Editing a nanobody against a putative quinol monooxygenase

The starting design is a nanobody that lies across helices and neighbouring loops of a putative quinol monooxygenase from Plasticicumulans sp. All structures and binding effects here are predictions from computer-generated interfaces, not measurements.

Target sequence: MLTVIARIEARPEFAACLKQAMLALLAPTRAEPGCLAYELLESSDDPALIFFHERWADRDALEAHWQSAHLLAYRDATKGWIDRRELTVLRPVEP

Starting nanobody: QVQLQESGGGLVQAGGSLRLSCAASGRISRIFPTGWYRQAPGKERELVATITSSGNTGYADSVRGRFTIARDNAKNTVYLQMNSLNPEDTAVYYCNALVILRDGGLLGAYWGQGTQVTVSS

Backbone model:
């Protein structure tokens, strides 16, 4: 089981448009095999700082997501709207 | 199954104005934000302006105050009004949209073929 935190810094003047495109990802991503959770979050203080908080059954599911038609369409349509993106793939700390 | 068609490009003197249109057609369930980009010779395509389905706008710093983006939801058309044009605005202008298709509900990205804008001094 993997947790993914994606931190996205939008170009401020395009943040509203970017979030609209990000909302469009929710339904198709949540329908993917192995998607356990997919949440879109924004900073309460900075409307241009946006996060995805995700849970995936395994690495194969996550890698299939990275090749999904809806994610690729989103990235193509939003090219140039983001200043910085950082992705962290995490697992639970075992006792 | 979705087509975007740009129009309104052409040759204009510096200081002049042009209005570009981007009309969307096809089996569309929902159109999300629409953007205008431009590409000058030898340069990478750059974002110019965006508009959300509800009318919220964004502009690149290089065009703020001179360009205005607007939409006519009844015609599925987005406009870019370009005022106070200068030679640095010369480029091919492209529109794009992120669309949910009526058939199957698939999410897709679509681009127009481009329209040339040339600003002479």
């Amino acid at each position: 089981m993997l947790t993914v935190i994606a931190r996205i810094e939008a170009r401020p003047e395009f943040a509203a448009c970017l979030k609209q495109a990000m909302l469009a990802l929710l339904a198709p991503t949540r329908a993917e095999p192995g998607c356990l959770a997919y949440e879109l979050l924004e900073s309460s203080d900075d409307p241009a700082l946006i996060f995805f908080h995700e849970r995936w059954a395994d690495r194969d599911a996550l890698e299939a997501h990275w090749q999904s038609a809806h994610l690729l369409a989103y990235r193509d349509a939003t090219k140039g709207w983001i200043d910085r993106r950082e992705l962290t793939v995490l697992r639970p700390v075992e006792p | 199954q979705v087509q975007l068609q740009e129009s309104g490009g052409g040759l204009v003197q510096a200081g002049g104005s042009l209005r570009l249109s981007c009309a969307a057609s096809g089996r569309i369930s929902r159109i999300f934000p629409t953007g205008w980009y431009r590409q000058a010779p030898g340069k990478e395509r750059e974002l110019v302006a965006t508009i959300t389905s509800s009318g919220n706008t964004g502009y690149a710093d290089s065009v703020r105050g001179r360009f205005t983006i607007a939409r006519d939801n009844a015609k599925n058309t987005v406009y870019l009004q370009m005022n106070s044009l200068n030679p640095e605005d010369t480029a091919v202008y492209y529109c794009n949209a992120l669309v949910i298709l009526r058939d199957g509900g698939l999410l897709g990205a679509y681009w127009g073929q481009g329209t040339q804008v040339t600003v002479s001094s």

The binder's P33 in CDR1, L47 in the framework and T50 in CDR2 gather around target W81. In CDR3, L98, L107 and A109 cover an alanine-rich surface that includes target A21, A24, A73 and A77. Each edit changes the binder and is judged against the template, the best design so far.

1. If the template acquires L98I, which way does binding move? Prediction: Sharply downward, most likely. Binder L98 rests against target A21, A73 and A77, whereas the isoleucine variant finds no reliable pose. Branching next to the backbone may fit this surface poorly. The template keeps leucine.

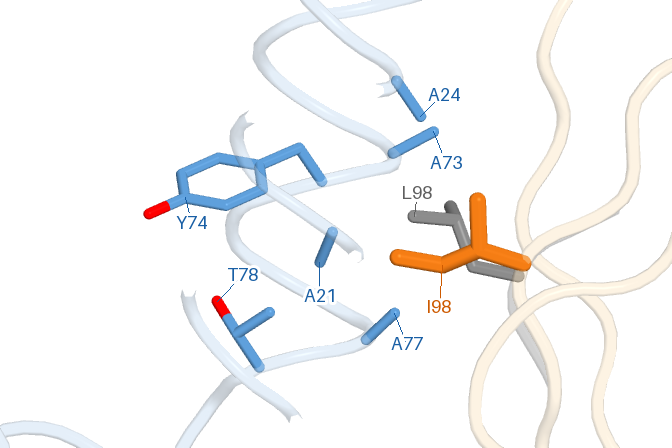
L98I near target A21, A73 and A77, with the old side chain gray, the new one orange and target residues blue. These views use one predicted model apiece and draw its polar contacts as dashes; some don't hold up in repeat predictions, and the text doesn't count them.

2. In what direction, if any, does G58W move binding? Prediction: Far downward. Binder G58 in CDR2 only grazes target E13 and F14, and with tryptophan the complex cannot be placed confidently. There is probably too little room for the large ring, and glycine stays.

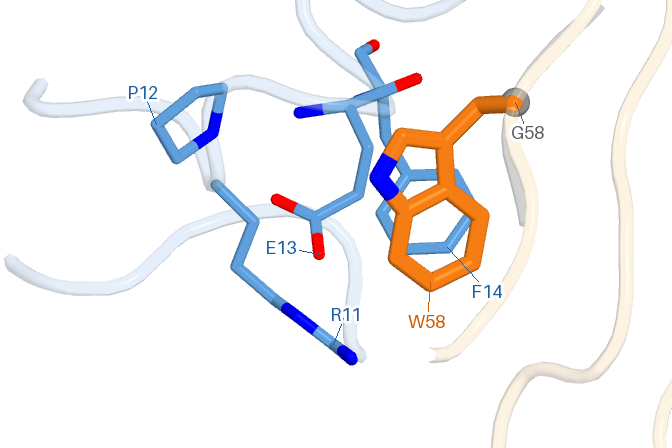
G58W laid onto the template's pose, near target R11, P12, E13 and F14.

3. Is L98V a gain, a loss or neutral for binding? Prediction: A large loss. No dependable pose emerges. Valine is shorter than leucine and branches early like isoleucine, so greasiness alone seems insufficient against the target's alanines. The edit is dropped.

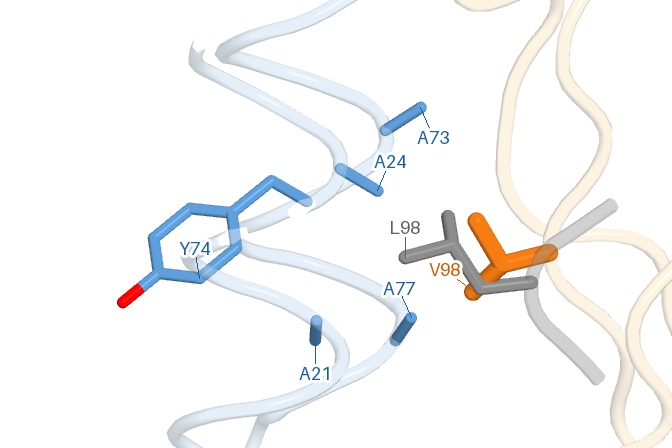
L98V beside target A21, A24, A73, Y74 and A77.

4. Does the nanobody bind better or worse after T50R and A109L? Prediction: Much worse, apparently. Binder T50 nestles against target F14, C17 and W81, and binder A109 against target A73, D76 and A77. The variant has no convincing pose. Charge in a hydrophobic patch or crowding against the helix could be responsible, and neither edit is kept.

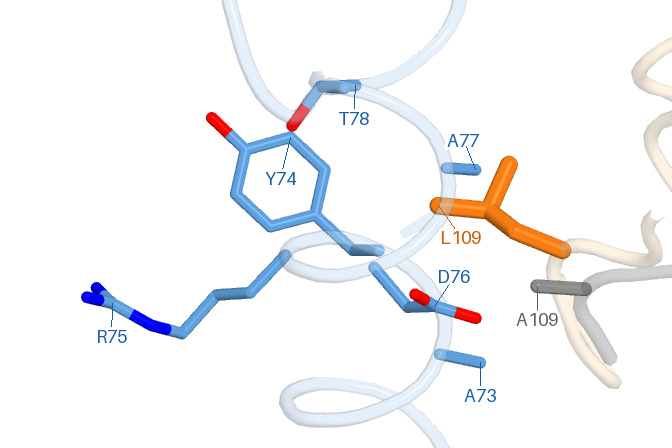
A109L laid onto the template's pose, near target A73, D76 and A77.

5. What is the effect of A109S on binding? Prediction: Positive. Serine still sits against target A73 and D76 and adds a hydrogen bond to D76. That bond plausibly outweighs its lost contact with target A77, where binder N96 also trades a hydrogen bond for packing. This variant becomes the template.

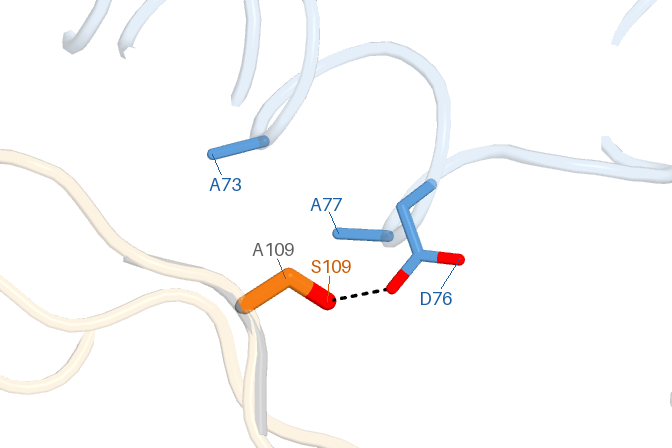
A109S beside target A73, D76 and A77.

6. After F32W and N96S, how well does the nanobody bind? Prediction: Probably less well than before. In CDR1, tryptophan meets target Q20 and A24 just as phenylalanine does, while in CDR3 the shorter serine hardly reaches target A77. That thinner contact may be the cost, though neither edit is tested alone. Both are dropped.

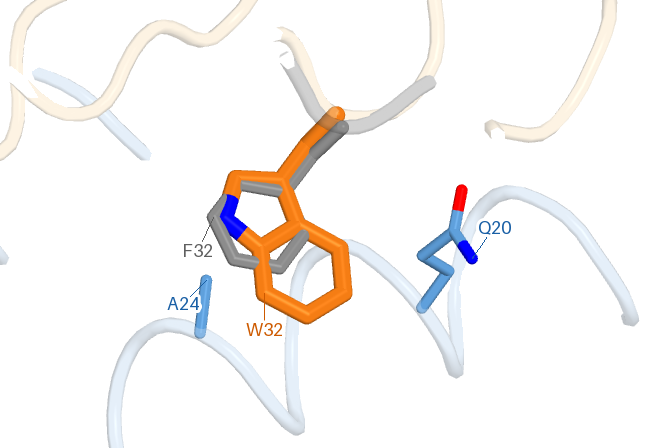
F32W beside target Q20 and A24.

7. If the template acquires S54V, which way does binding move? Prediction: Probably nowhere. Binder S54 in CDR2 only brushes target Q20, and valine makes no lasting contact, so little seems at stake. The template is unchanged.

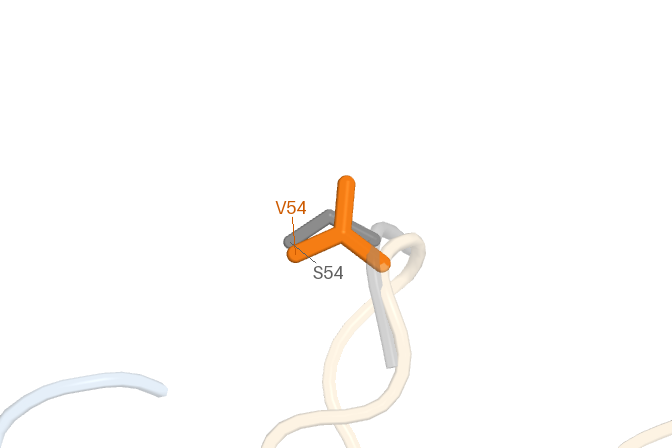
S54V, with no target residue close enough to draw.

8. In what direction, if any, does T52R move binding? Prediction: Steeply downward. Binder T52 in CDR2 fits against target A16, C17 and Q20. With arginine the nanobody takes a different pose, and the new side chain meets target D60 and E63. The original site probably cannot house such a long, charged residue. Threonine stays.

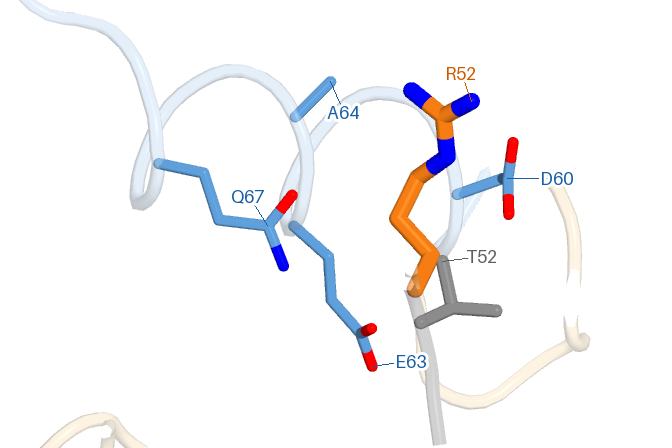
T52R near target D60, E63, A64 and Q67, with the template laid onto the variant's pose.

9. Is I51T a gain, a loss or neutral? Prediction: Neutral. Either residue at this CDR2 position only skims target C17. Binder T52 loses touch with target A16, and binder S53 loses its hydrogen bonds to target Q20, which suggests those contacts are dispensable. The edit is not carried forward.

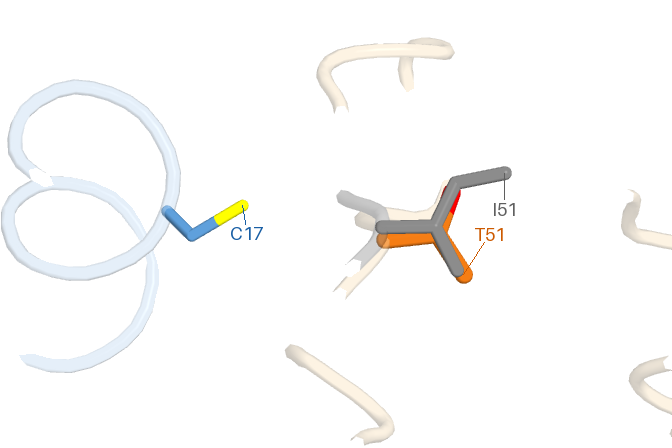
I51T beside target C17.

10. Does the nanobody bind better or worse after N56E and I100R? Prediction: Better. In CDR2, glutamate settles against target A16, which asparagine only grazes. In CDR3, arginine hydrogen-bonds to the backbone of target A24, whereas isoleucine has no steady partner. Longer reach may help at either site, but the credit cannot be divided. Both edits join the template.

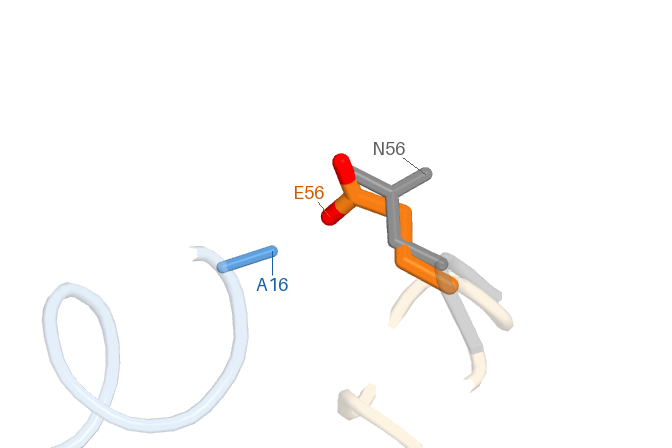
N56E beside target A16.

11. What is the effect of T52E with S109F on binding? Prediction: Strongly negative. In the template, T52 lies against target A16, C17 and Q20, and S109 hydrogen-bonds to target D76. The variant yields no trustworthy pose. Both replacements add bulk, and phenylalanine cannot make serine's bond, so either could be to blame. Neither is kept.

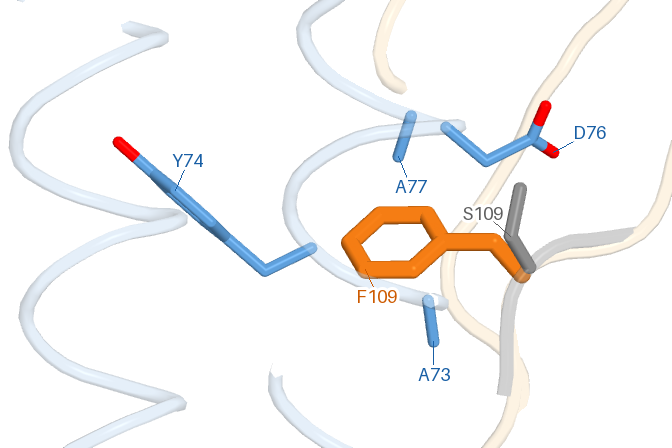
S109F laid onto the template's pose, near target A73, Y74, D76 and A77.

12. After L98V, how well does the current template bind? Prediction: Probably far less well. Leucine's fit against target A21, A73 and A77 again gives way to an uncertain pose. The edits adopted since variant 3 apparently cannot compensate, and leucine stays.

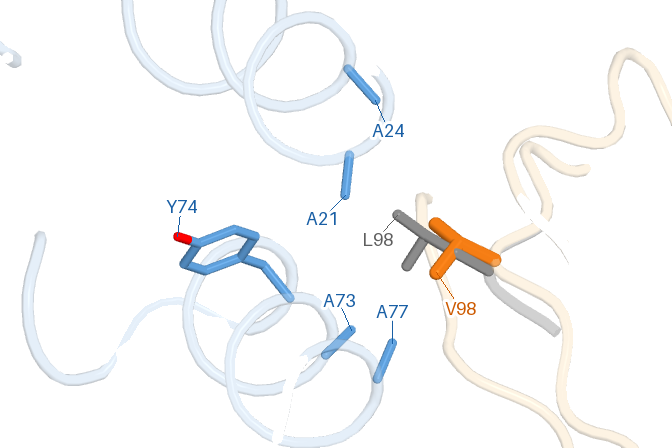
L98V among target A21, A24, A73, Y74 and A77.

13. If the template acquires P33V, which way does binding move? Prediction: Upward, most likely. Valine keeps proline's contacts with target Q20, A21 and W81 but leaves C17, and binder F32, T52 and S53 also shed contacts. These changes do not explain the gain, though a less constrained CDR1 backbone might. This variant becomes the template.

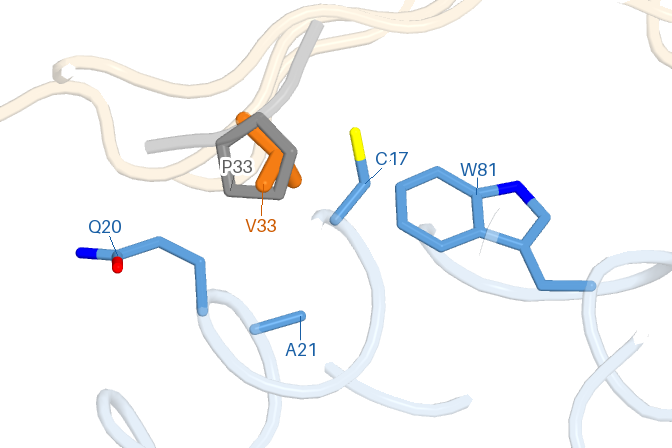
P33V beside target C17, Q20, A21 and W81.

14. In what direction, if any, do S54V and L106E move binding? Prediction: It stays about where it is. Neither binder position, 54 in CDR2 or 106 in CDR3, holds onto the target before or after, which probably explains the tolerance. The template is unchanged.

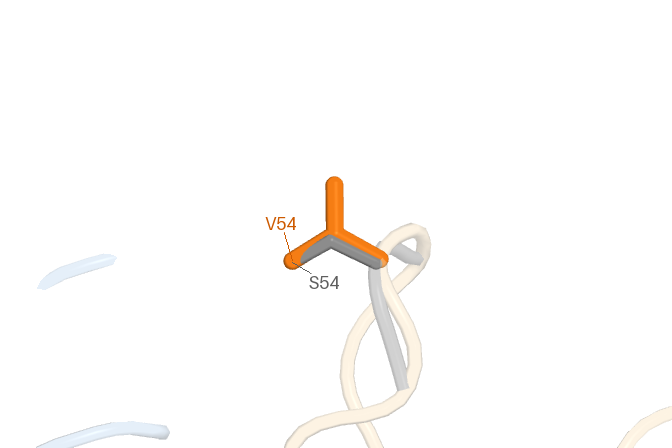
S54V, with no target residue within drawing range.

15. Is G58S a gain, a loss or neutral? Prediction: Loss. Where glycine makes only glancing contact, serine hydrogen-bonds to the backbone of target E13 and presses on F14. However, binder V33 loses target A21, and binder E56 loses target A16. As with tryptophan, an added side chain may disturb how the nanobody sits. Glycine stays.

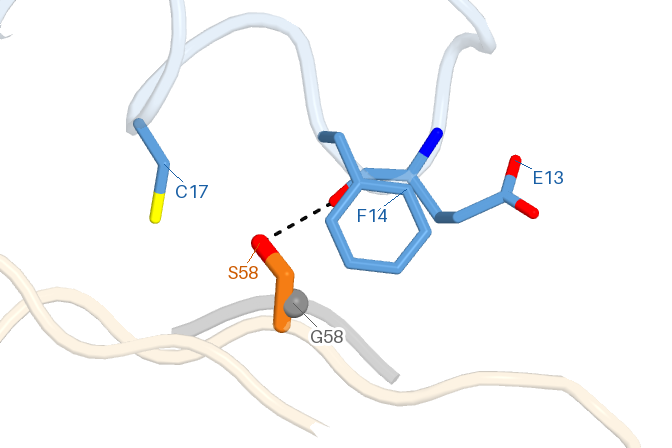
G58S beside target E13, F14 and C17.

16. Does the nanobody bind better or worse after E56D? Prediction: Neither; it should be similar. Both acidic side chains rest on target A16, so glutamate's extra length seems unnecessary. The template keeps E56.

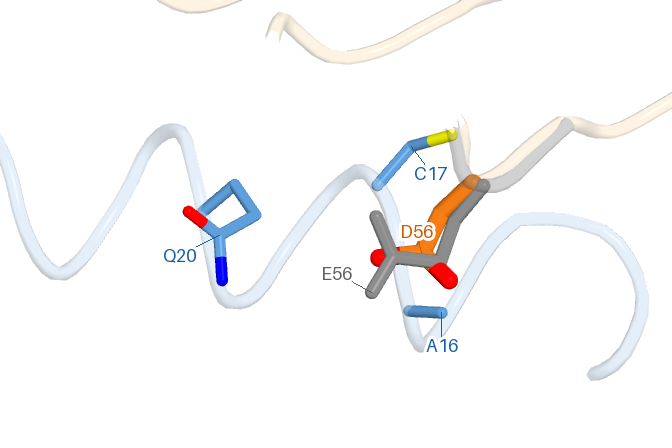
E56D beside target A16, C17 and Q20.

17. What is the effect of V33P with T52S? Prediction: Negative. Proline regains target C17, while serine keeps C17 but loses threonine's contact with target Q20. Hydrogen bonds return from binder Y37 to the backbone of target K79 and from binder S53 to target Q20, without rescuing the result. Variant 13 suggests that proline bears some of the cost, while serine's share is unknown. Both edits are dropped.

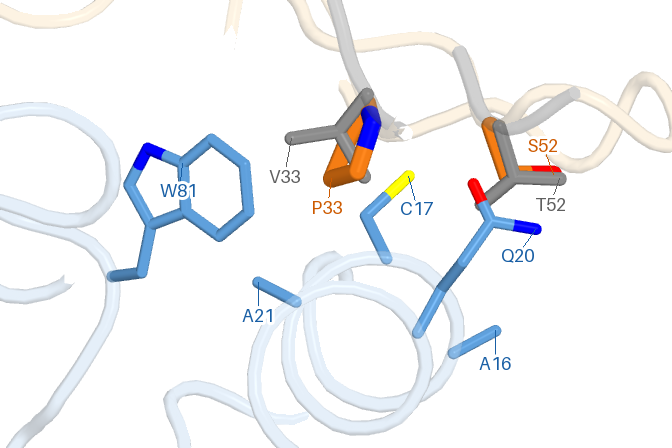
V33P and T52S near target A16, C17, Q20, A21 and W81.

The best design overall is variant 13, which carries P33V, N56E, I100R and A109S. Its interface is modelled with confidence, and it is predicted to bind far better than the starting nanobody.

Final sequence: QVQLQESGGGLVQAGGSLRLSCAASGRISRIFVTGWYRQAPGKERELVATITSSGETGYADSVRGRFTIARDNAKNTVYLQMNSLNPEDTAVYYCNALVRLRDGGLLGSYWGQGTQVTVSS

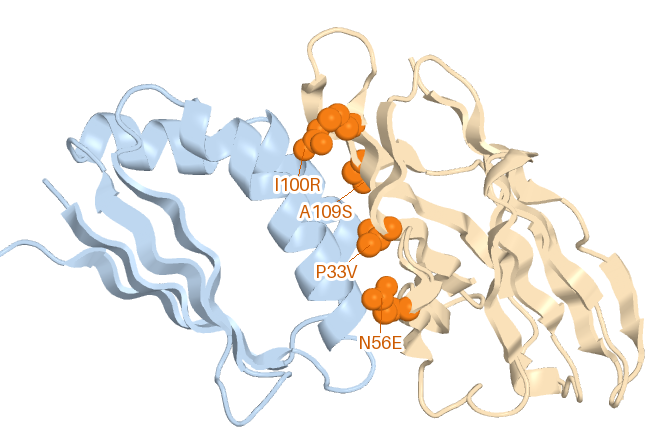
The final complex, with the target pale blue, the binder pale orange and side chains that differ from the start as orange spheres.

What does this target want from a binder? The predictions favor a close fit over two largely hydrophobic patches. Binder L47 and T50 cover target F14 and W81, with binder V33, preferred over proline, also meeting W81. Binder L98 covers target A21, A73 and A77. Hydrogen bonds frame this packing, from binder Y37 to target W81 and the A77 backbone, and from binder S109 and W111 to target D76.

On the binder, the predictions also favor glycine at 58, a compact threonine at 52, a small hydrogen-bond donor at 109, and an acidic residue at 56 together with arginine at 100. Positions 51, 54 and 106 tolerate the edits tried. The predictions argue against isoleucine or valine at 98, serine or tryptophan at 58, and long charged residues at 52. Bulk at 50 or 109 is also suspect, though that evidence comes only from paired edits.